The target is a RidA family protein from the Terrabacteria group.

Target sequence: MAGGTRRFRDGRGWEKKAGYSRAIRRGSRIHVSGTTAADDSADTYAQAVQALEQALAAVTELGGTKQDVVRTRIMLAPDADWEAAARAHVQLLGSVAPANTMVYVGGLIGDGYLVEVEVEAEVESS

Starting antibody Fv, with its heavy (HC) and light (LC) chains each numbered sequentially: VH: EVQLVQSGAEVKKPGSSVKVSCKASGGTFSLDAFSWVRQAPGQGLEWMGVIDLIFDNTNYAQKFQGRVTITADESTSTAYMELSSLRSEDTAVYYCARSDSELFNYDNMLYWGQGTLVTVSS VL: NFMLTQPHSVSESPGKTVTISCTRSSGSIAIYDVQWYQQRPGSAPTTVIYDDSKRPSGVPDRFSGSIDSSSNSASLTISGLKTEDEADYYCQSEDLLKEEWVFGGGTKLTVL

Predicted complex (target, then binder):
């Protein structure tokens, strides 16, 4: 495993403007920045699926797999349906069963977003 | 030892309805999902829909929207599938299938019933 | 919507190894769980692989599942083939946005 830092860029171009990486890997650890759905008009379930898919894709881009996910955090807008977000999480990650936090927050940045997720993974060395 | 036992074969006329039962034993009924899958003679497997008892959520394949109803009765540990407005092309073996949340399998078809032949003939 | 494409048939001799492919047309195969089912003639399907690579109790370890992200495909590998492995094999994955579960077209395995 090579040392140093690898970064994955957000296709939306926000990284330079706001000084962040979509995802970063240092050694065995992958951290995915807060991720929202591409479709801000979808219901809570669909936004959760899209957000989790994008976060998992970022893990894959940095050499991890879905099975390497150890932590998920799900932040919900006040009007979001938390059970729908939980259902999406179970369907994508129930087989992995990561540590999870799900909370309502005061609001998400942007109009229409109901769900924002963070993902952490740890790639096991053989 | 999870088991799924389905109701017996049925012969139906076009335009009628059929309701197939799937009695579950073993595991915890209210913590799993139950899917219905059919197989027309000589054909592959076709997913019809699911009831997810943890979230009380039911989804149907678009092809069957409006004709299929999937329900469950927790007191008898039995899932049901009802298909209405039957046509000759609905002749198939109908299977129920069940997840197992104890194995972290929440929404997939891990255990299968024996199948129920439904024949639709004029 | 997406499709799962399997070869129509494969064959191999007893004792050898066969691999059955399952290619996903859109969306990532690696993100969604893949199941494999065996159906012997006249019988109900049984699950031989769930969640990409896990075996239910009673399925021998000569059955294995794997994912290849670069080709967007899953594979079922059966080593030490036996005549009883002759069956139809179906892969399955999910389209969570449409809330639908999708089967591949099936592969007939012949053990010659």
């Amino acid at each position: 495993m090579a040392g140093g830092t690898r970064r994955f860029r957000d296709g939306r171009g926000w990284e330079k403007k706001a000084g962040y990486s979509r995802a970063i890997r240092r050694g065995s650890r992958i951290h995915v920045s807060g991720t929202t759905a591409a479709d801000d008009s979808a219901d809570t379930y669909a936004q959760a699926v899209q957000a989790l898919e994008q976060a998992l894709a970022a893990v894959t881009e940095l050499g991890g797999t879905k099975q390497d996910v150890v932590r998920t955090r799900i932040m919900l807008a006040p009007d979001a349906d938390w059970e729908a977000a939980a259902r999406a999480h179970v369907q994508l990650l129930g087989s992995v069963a990561p540590a999870n936090t799900m909370v309502y927050v005061g609001g998400l940045i942007g109009d229409g977003y109901l769900v924002e997720v963070e993902v952490e993974a740890e790639v096991e060395s053989s | 030892e999870v088991q799924l036992v389905q109701s017996g074969a049925e012969v139906k006329k076009p335009g009628s309805s059929v309701k197939v039962s799937c009695k579950a034993s073993g595991g915890t009924f209210s913590l799993d999902a139950f899917s219905w899958v059919r197989q027309a003679p000589g054909q592959g497997l076709e997913w019809m829909g699911v009831i997810d008892l943890i979230f009380d959520n039911t989804n149907y394949a678009q092809k069957f929207q409006g004709r299929v109803t999937i329900t469950a009765d927790e007191s008898t540990s039995t899932a049901y599938m009802e298909l209405s407005s039957l046509r000759s092309e609905d002749t198939a073996v109908y299977y129920c299938a069940r997840s197992d949340s104890e194995l972290f399998n929440y929404d997939n078809m891990l255990y299968w019933g024996q199948g129920t032949l439904v024949t639709v003939s004029s | 919507n997406f499709m799962l494409t399997q070869p129509h048939s494969v064959s191999e001799s007893p004792g050898k190894t066969v691999t059955i492919s399952c290619t996903r047309s859109s969306g990532s195969i690696a993100i969604y769980d893949v199941q494999w089912y065996q159906q012997r003639p006249g019988s109900a399907p049984t699950t031989v692989i769930y969640d990409d690579s896990k075996r239910p109790s009673g399925v021998p370890d000569r059955f294995s599942g794997s994912i290849d992200s670069s080709s967007n495909s899953a594979s079922l590998t059966i080593s030490g083939l036996k005549t009883e492995d002759e069956a139809d094999y179906y892969c399955q994955s999910e389209d969570l946005l449409k809330e639908e579960w999708v089967f591949g077209g099936g592969t007939k395995l012949t053990v010659l």

Every structure and outcome here reflects a computed view of the interface, not a laboratory measurement.

For the HC F55R variant, the predicted result is a large loss of binding relative to the starting design, our first reference. HC Phe55, in CDR-H2, lies against Ala86, Arg87 and Val90 on a target helix, and with arginine there the complex cannot be modelled reliably. The mutation probably strips the cover from a nonpolar patch while bringing a positive charge up to target Arg87.

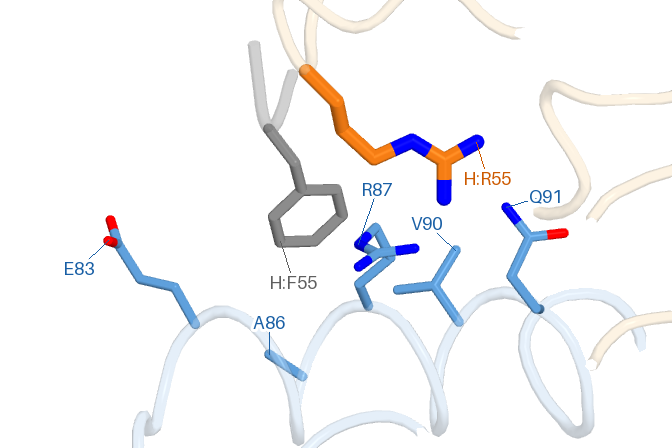
HC F55R near target Ala86, Arg87 and Val90, with the old side chain gray, the new one orange and target residues blue. Here and below, any dashes link polar atoms that lie close in one sampled model; the text goes by what most predictions agree on, which may be fewer bonds.

The HC D107N variant is predicted to perform better than the reference and takes its place. HC Asp107, in CDR-H3, only grazes target Gln91, and the asparagine has no persistent partner. The contacts do not explain the gain, though shedding a charge near the interface may make this region easier to bury.

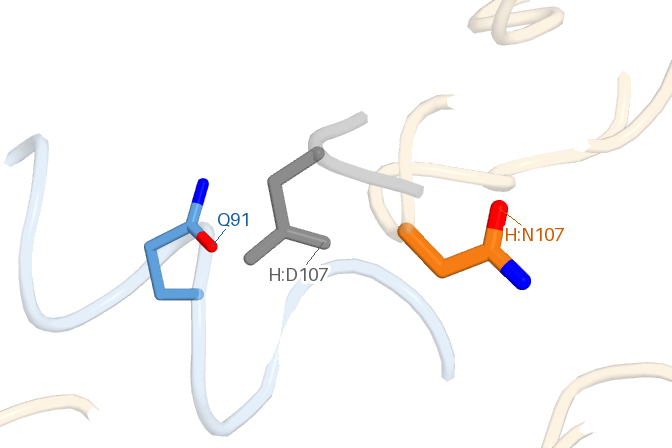
HC D107N beside target Gln91.

The LC A30K mutation seems, in the model, to hurt badly. LC Ala30, in CDR-L1, sits just within reach of target Lys66, and the variant finds no convincing binding position. A long, positive side chain may be crowded here or repelled by that lysine.

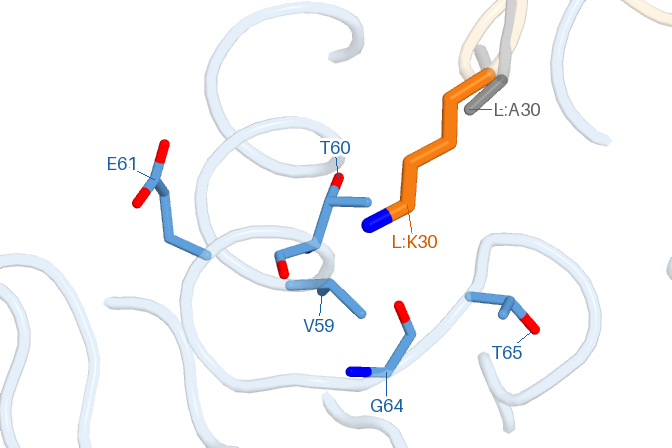
LC A30K overlaid on the earlier design's pose, near target Val59, Thr60 and Glu61.

With HC N57M present, the binder's predicted hold probably loosens. HC Asn57, in CDR-H2, rests against target Arg87, and so does methionine. The contacts offer no clear cause, but a small polar amide may be the better neighbour for a charged group.

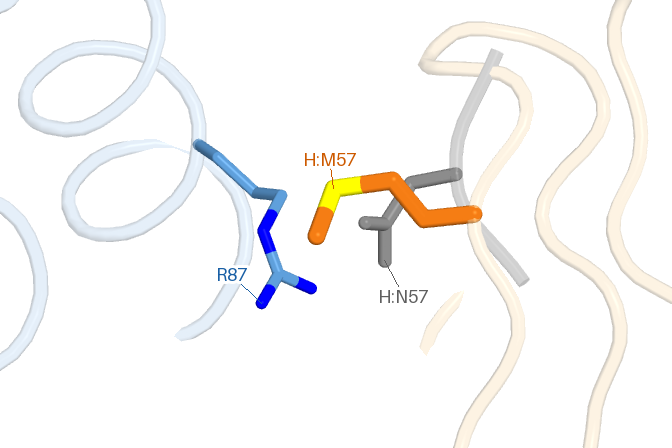
HC N57M beside target Arg87.

The LC I31Q variant loses predicted affinity. LC Ile31, in CDR-L1, packs against target Leu56 and Ala57, and its backbone hydrogen-bonds to target Lys66. Glutamine keeps that bond but trades the packing for a hydrogen bond to the backbone of target Glu53, while HC Phe55 picks up target Glu83. Apparently neither addition repays the lost hydrophobic contact.

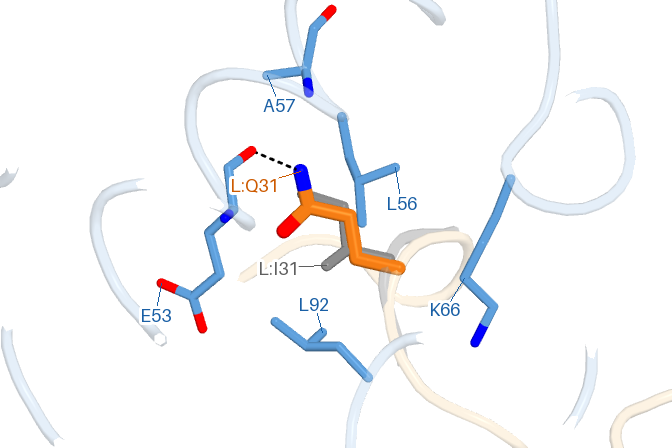
LC I31Q among target Glu53, Leu56, Ala57 and Lys66.

For HC F55E, computed binding falls far below the reference, and no reliable complex emerges. Glutamate could in principle pair with target Arg87, but it is a poor substitute for a ring lying across target Ala86 and Val90. Since both charges fail here, nonpolar packing is probably what counts.

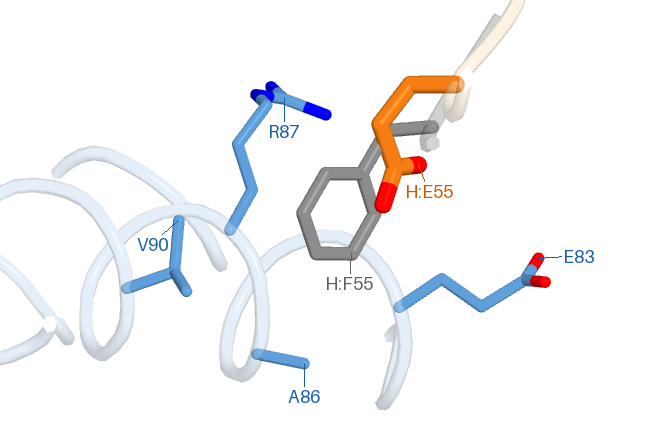
HC F55E near target Glu83, Ala86, Arg87 and Val90.

The variant combining HC Y106T and LC D33H is predicted to perform far worse than the reference. HC Tyr106, in CDR-H3, covers target Val90 and Gly94, while LC Asp33, in CDR-L1, forms a salt bridge with target Lys66 and a hydrogen bond to target Ser95. An aromatic ring and a negative charge disappear together, leaving no trustworthy pose and no way to divide the blame.

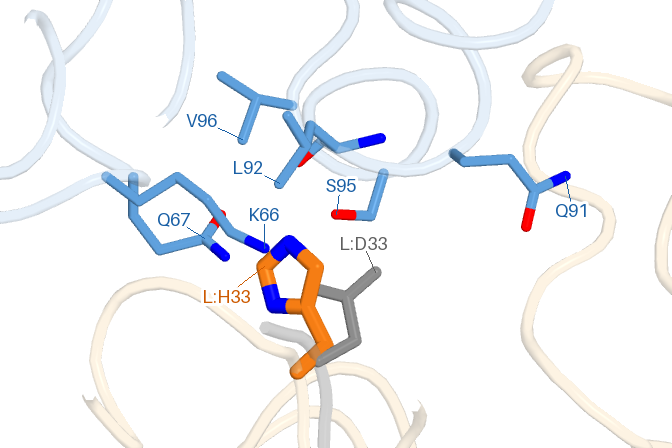
LC D33H overlaid on the earlier design's pose, near target Lys66 and Ser95.

The LC E94D mutation seems to do nothing to predicted binding and is not kept. LC Glu94, in CDR-L3, merely brushes target Gln91. The shorter aspartate retains the charge and makes no lasting contact, so there was probably little to lose.

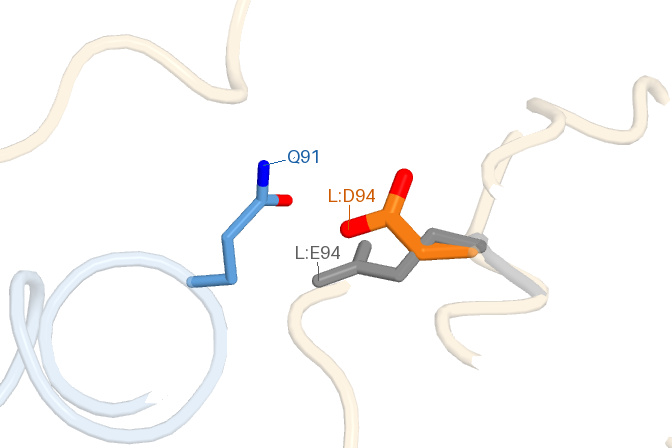
LC E94D beside target Gln91.

With LC E99Q and LC W101Y together in CDR-L3, the modelled hold tightens, and this variant becomes the reference. LC Gln99 still leans on target Tyr45, but a hydrogen bond to target Arg87 replaces the glutamate's salt bridge. LC Trp101 had a marginal contact with target Gln91, and the smaller tyrosine has no steady one. A neutral amide may be cheaper to bury, or the smaller ring may suit the loop, but neither mutation is tested alone.

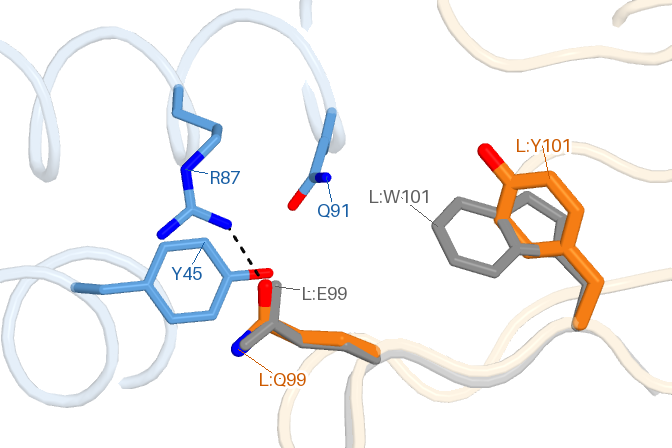
LC E99Q and LC W101Y with target Tyr45, Arg87 and Gln91.

The variant carrying LC D52Q and LC K54N keeps about the same predicted affinity, so the reference stands. In CDR-L2, LC Asp52 gives up its hydrogen bond to target Gln67, and LC Lys54 its bond to the backbone of target Ser95. Meanwhile LC Ile31 gains contact with target Glu53. The two bonds seem dispensable, perhaps because water substitutes readily.

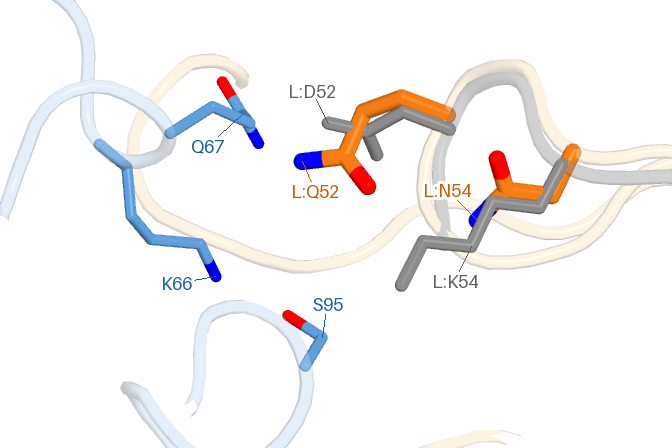
LC D52Q and LC K54N near target Lys66, Gln67 and Ser95.

For LC Y32F, the computed result is parity with the reference, and tyrosine stays. LC Tyr32, in CDR-L1, hydrogen-bonds to target Glu53 and lies against target Leu92. Phenylalanine loses the bond but packs against both, and LC Ile31 also reaches target Glu53. The ring appears to matter more than its hydroxyl.

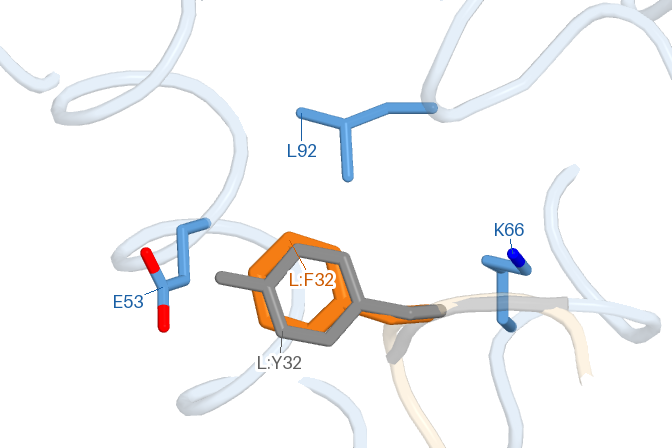
LC Y32F with target Glu53, Lys66 and Leu92.

The variant with LC I31Y and LC Q99L performs worse than the reference in the prediction. LC Tyr31 preserves the contact with target Leu56 and the backbone bond to target Lys66, and adds target Ala57. LC Leu99 stays against target Tyr45 but cannot hydrogen-bond to target Arg87. That missing bond is a plausible cause, although the tyrosine's bulk could also contribute.

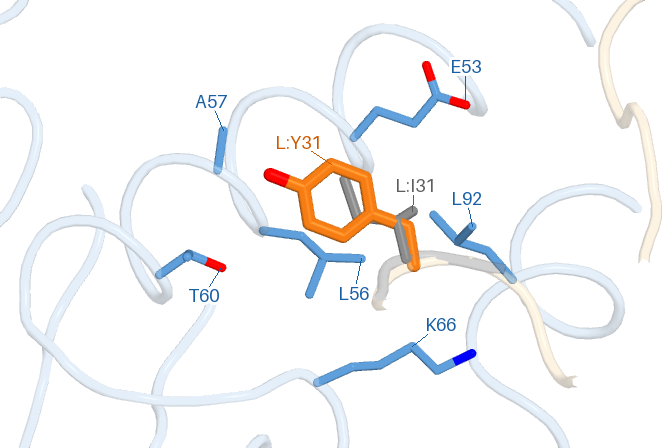
LC I31Y near target Leu56, Ala57 and Lys66.

Pairing LC L96F with LC Q99L seems to hurt predicted binding. LC Leu96, in CDR-L3, touches target Val49, Gln91 and Leu92, and its backbone hydrogen-bonds to target Tyr45. Phenylalanine retains all but the valine contact, while LC Leu99 again loses the bond to target Arg87. Two losses sharing LC Q99L cast suspicion on it without isolating it.

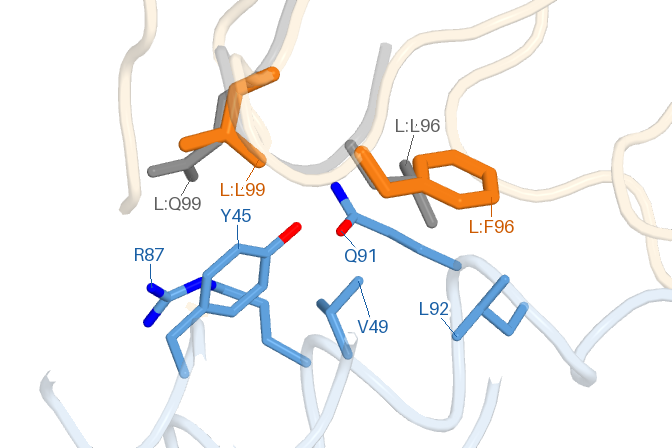
LC L96F and LC Q99L among target Tyr45, Val49, Arg87 and Leu92.

With HC N59Y and LC A30D present, the hold is expected to loosen. HC Asn59 hardly reaches target Arg87, whereas tyrosine packs against it and hydrogen-bonds to it, and the bond from LC Gln99 disappears. LC Asp30 only skims target Thr60 and Lys66, and LC Ile31 gains target Glu53. The tyrosine may displace a better partner for the arginine, or LC position 30 may tolerate neither charge.

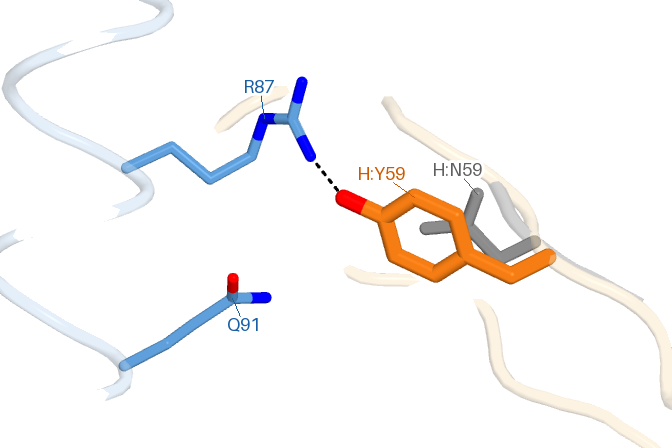
HC N59Y near target Arg87 and Gln91.

The HC Y106V variant loses computed affinity. The tyrosine spans target Val90 and Gly94, but valine makes no sustained contact. HC Phe104 and HC Asn105 now meet target Gly94, evidently without making up the difference. This position seems to need reach as well as hydrophobicity.

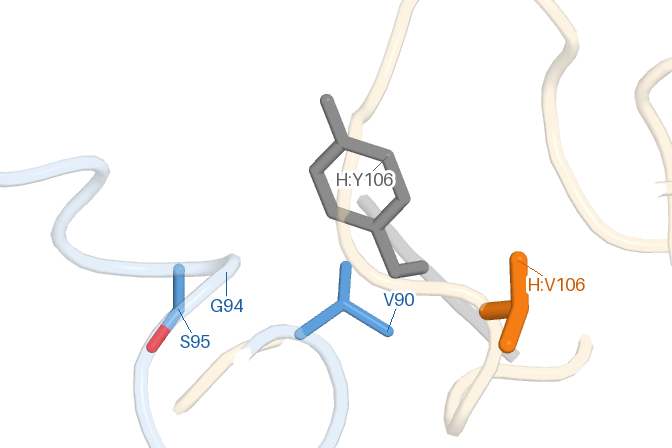
HC Y106V near target Val90, Gly94 and Ser95.

The LC L96A mutation seems to help predicted binding and is carried forward. Alanine keeps the backbone bond to target Tyr45 and the contact with target Val49 while releasing target Gln91 and Leu92. LC Lys54 also loses its bond to the backbone of target Ser95. Lost contacts do not explain a gain, but a small side chain may let the loop settle with less strain, which would also fit the loss in the phenylalanine-containing variant.

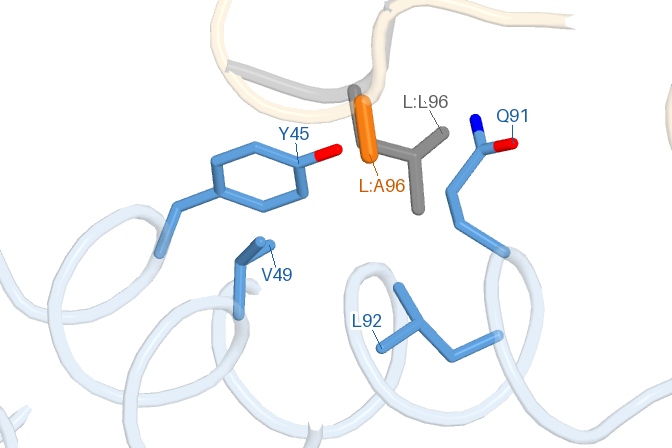
LC L96A among target Tyr45, Val49, Gln91 and Leu92.

This last variant is the best overall, carrying HC D107N, LC L96A, LC E99Q and LC W101Y. It is predicted to bind far better than the starting design, with moderate confidence in the modelled interface.

Final sequence: VH: EVQLVQSGAEVKKPGSSVKVSCKASGGTFSLDAFSWVRQAPGQGLEWMGVIDLIFDNTNYAQKFQGRVTITADESTSTAYMELSSLRSEDTAVYYCARSDSELFNYNNMLYWGQGTLVTVSS VL: NFMLTQPHSVSESPGKTVTISCTRSSGSIAIYDVQWYQQRPGSAPTTVIYDDSKRPSGVPDRFSGSIDSSSNSASLTISGLKTEDEADYYCQSEDALKQEYVFGGGTKLTVL

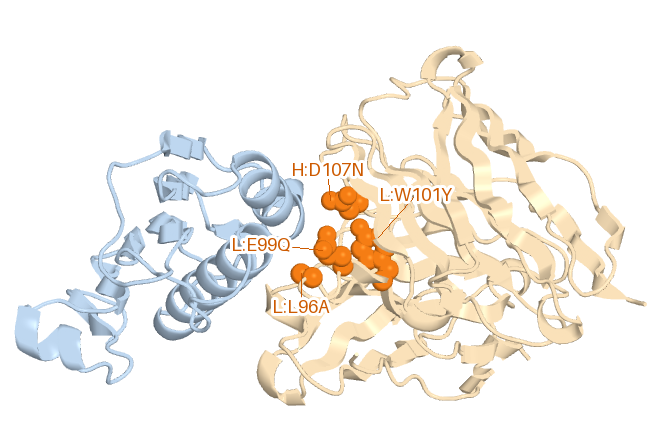
The final complex, with the target pale blue, the binder pale orange and side chains that differ from the start as orange spheres.

Against this target, the predictions favor aromatic rings at HC positions 55 and 106, covering the target helix from Ala86 to Gly94, with HC Phe104 alongside on target Ser95 and Ala97. In CDR-L1 they favor hydrophobic LC Ile31 against target Leu56 and a ring, tyrosine or phenylalanine, at LC position 32. LC Asp33 pairs with target Lys66 and LC Leu97 rests on target Ala46 and Val49, though neither contribution is tested separately. Around target Arg87, the neutral amides of HC Asn57 and LC Gln99 appear to suit, the latter in company with LC Tyr101. Alanine is preferred at LC position 96, where the backbone supplies the hydrogen bond, and asparagine beats aspartate at HC position 107.

The predictions argue against a charge at HC position 55, lysine at LC position 30, glutamine at LC position 31 and a short side chain at HC position 106. More tentatively, they discourage any change that costs LC Gln99 its hydrogen bond to target Arg87, even when new contacts come with it.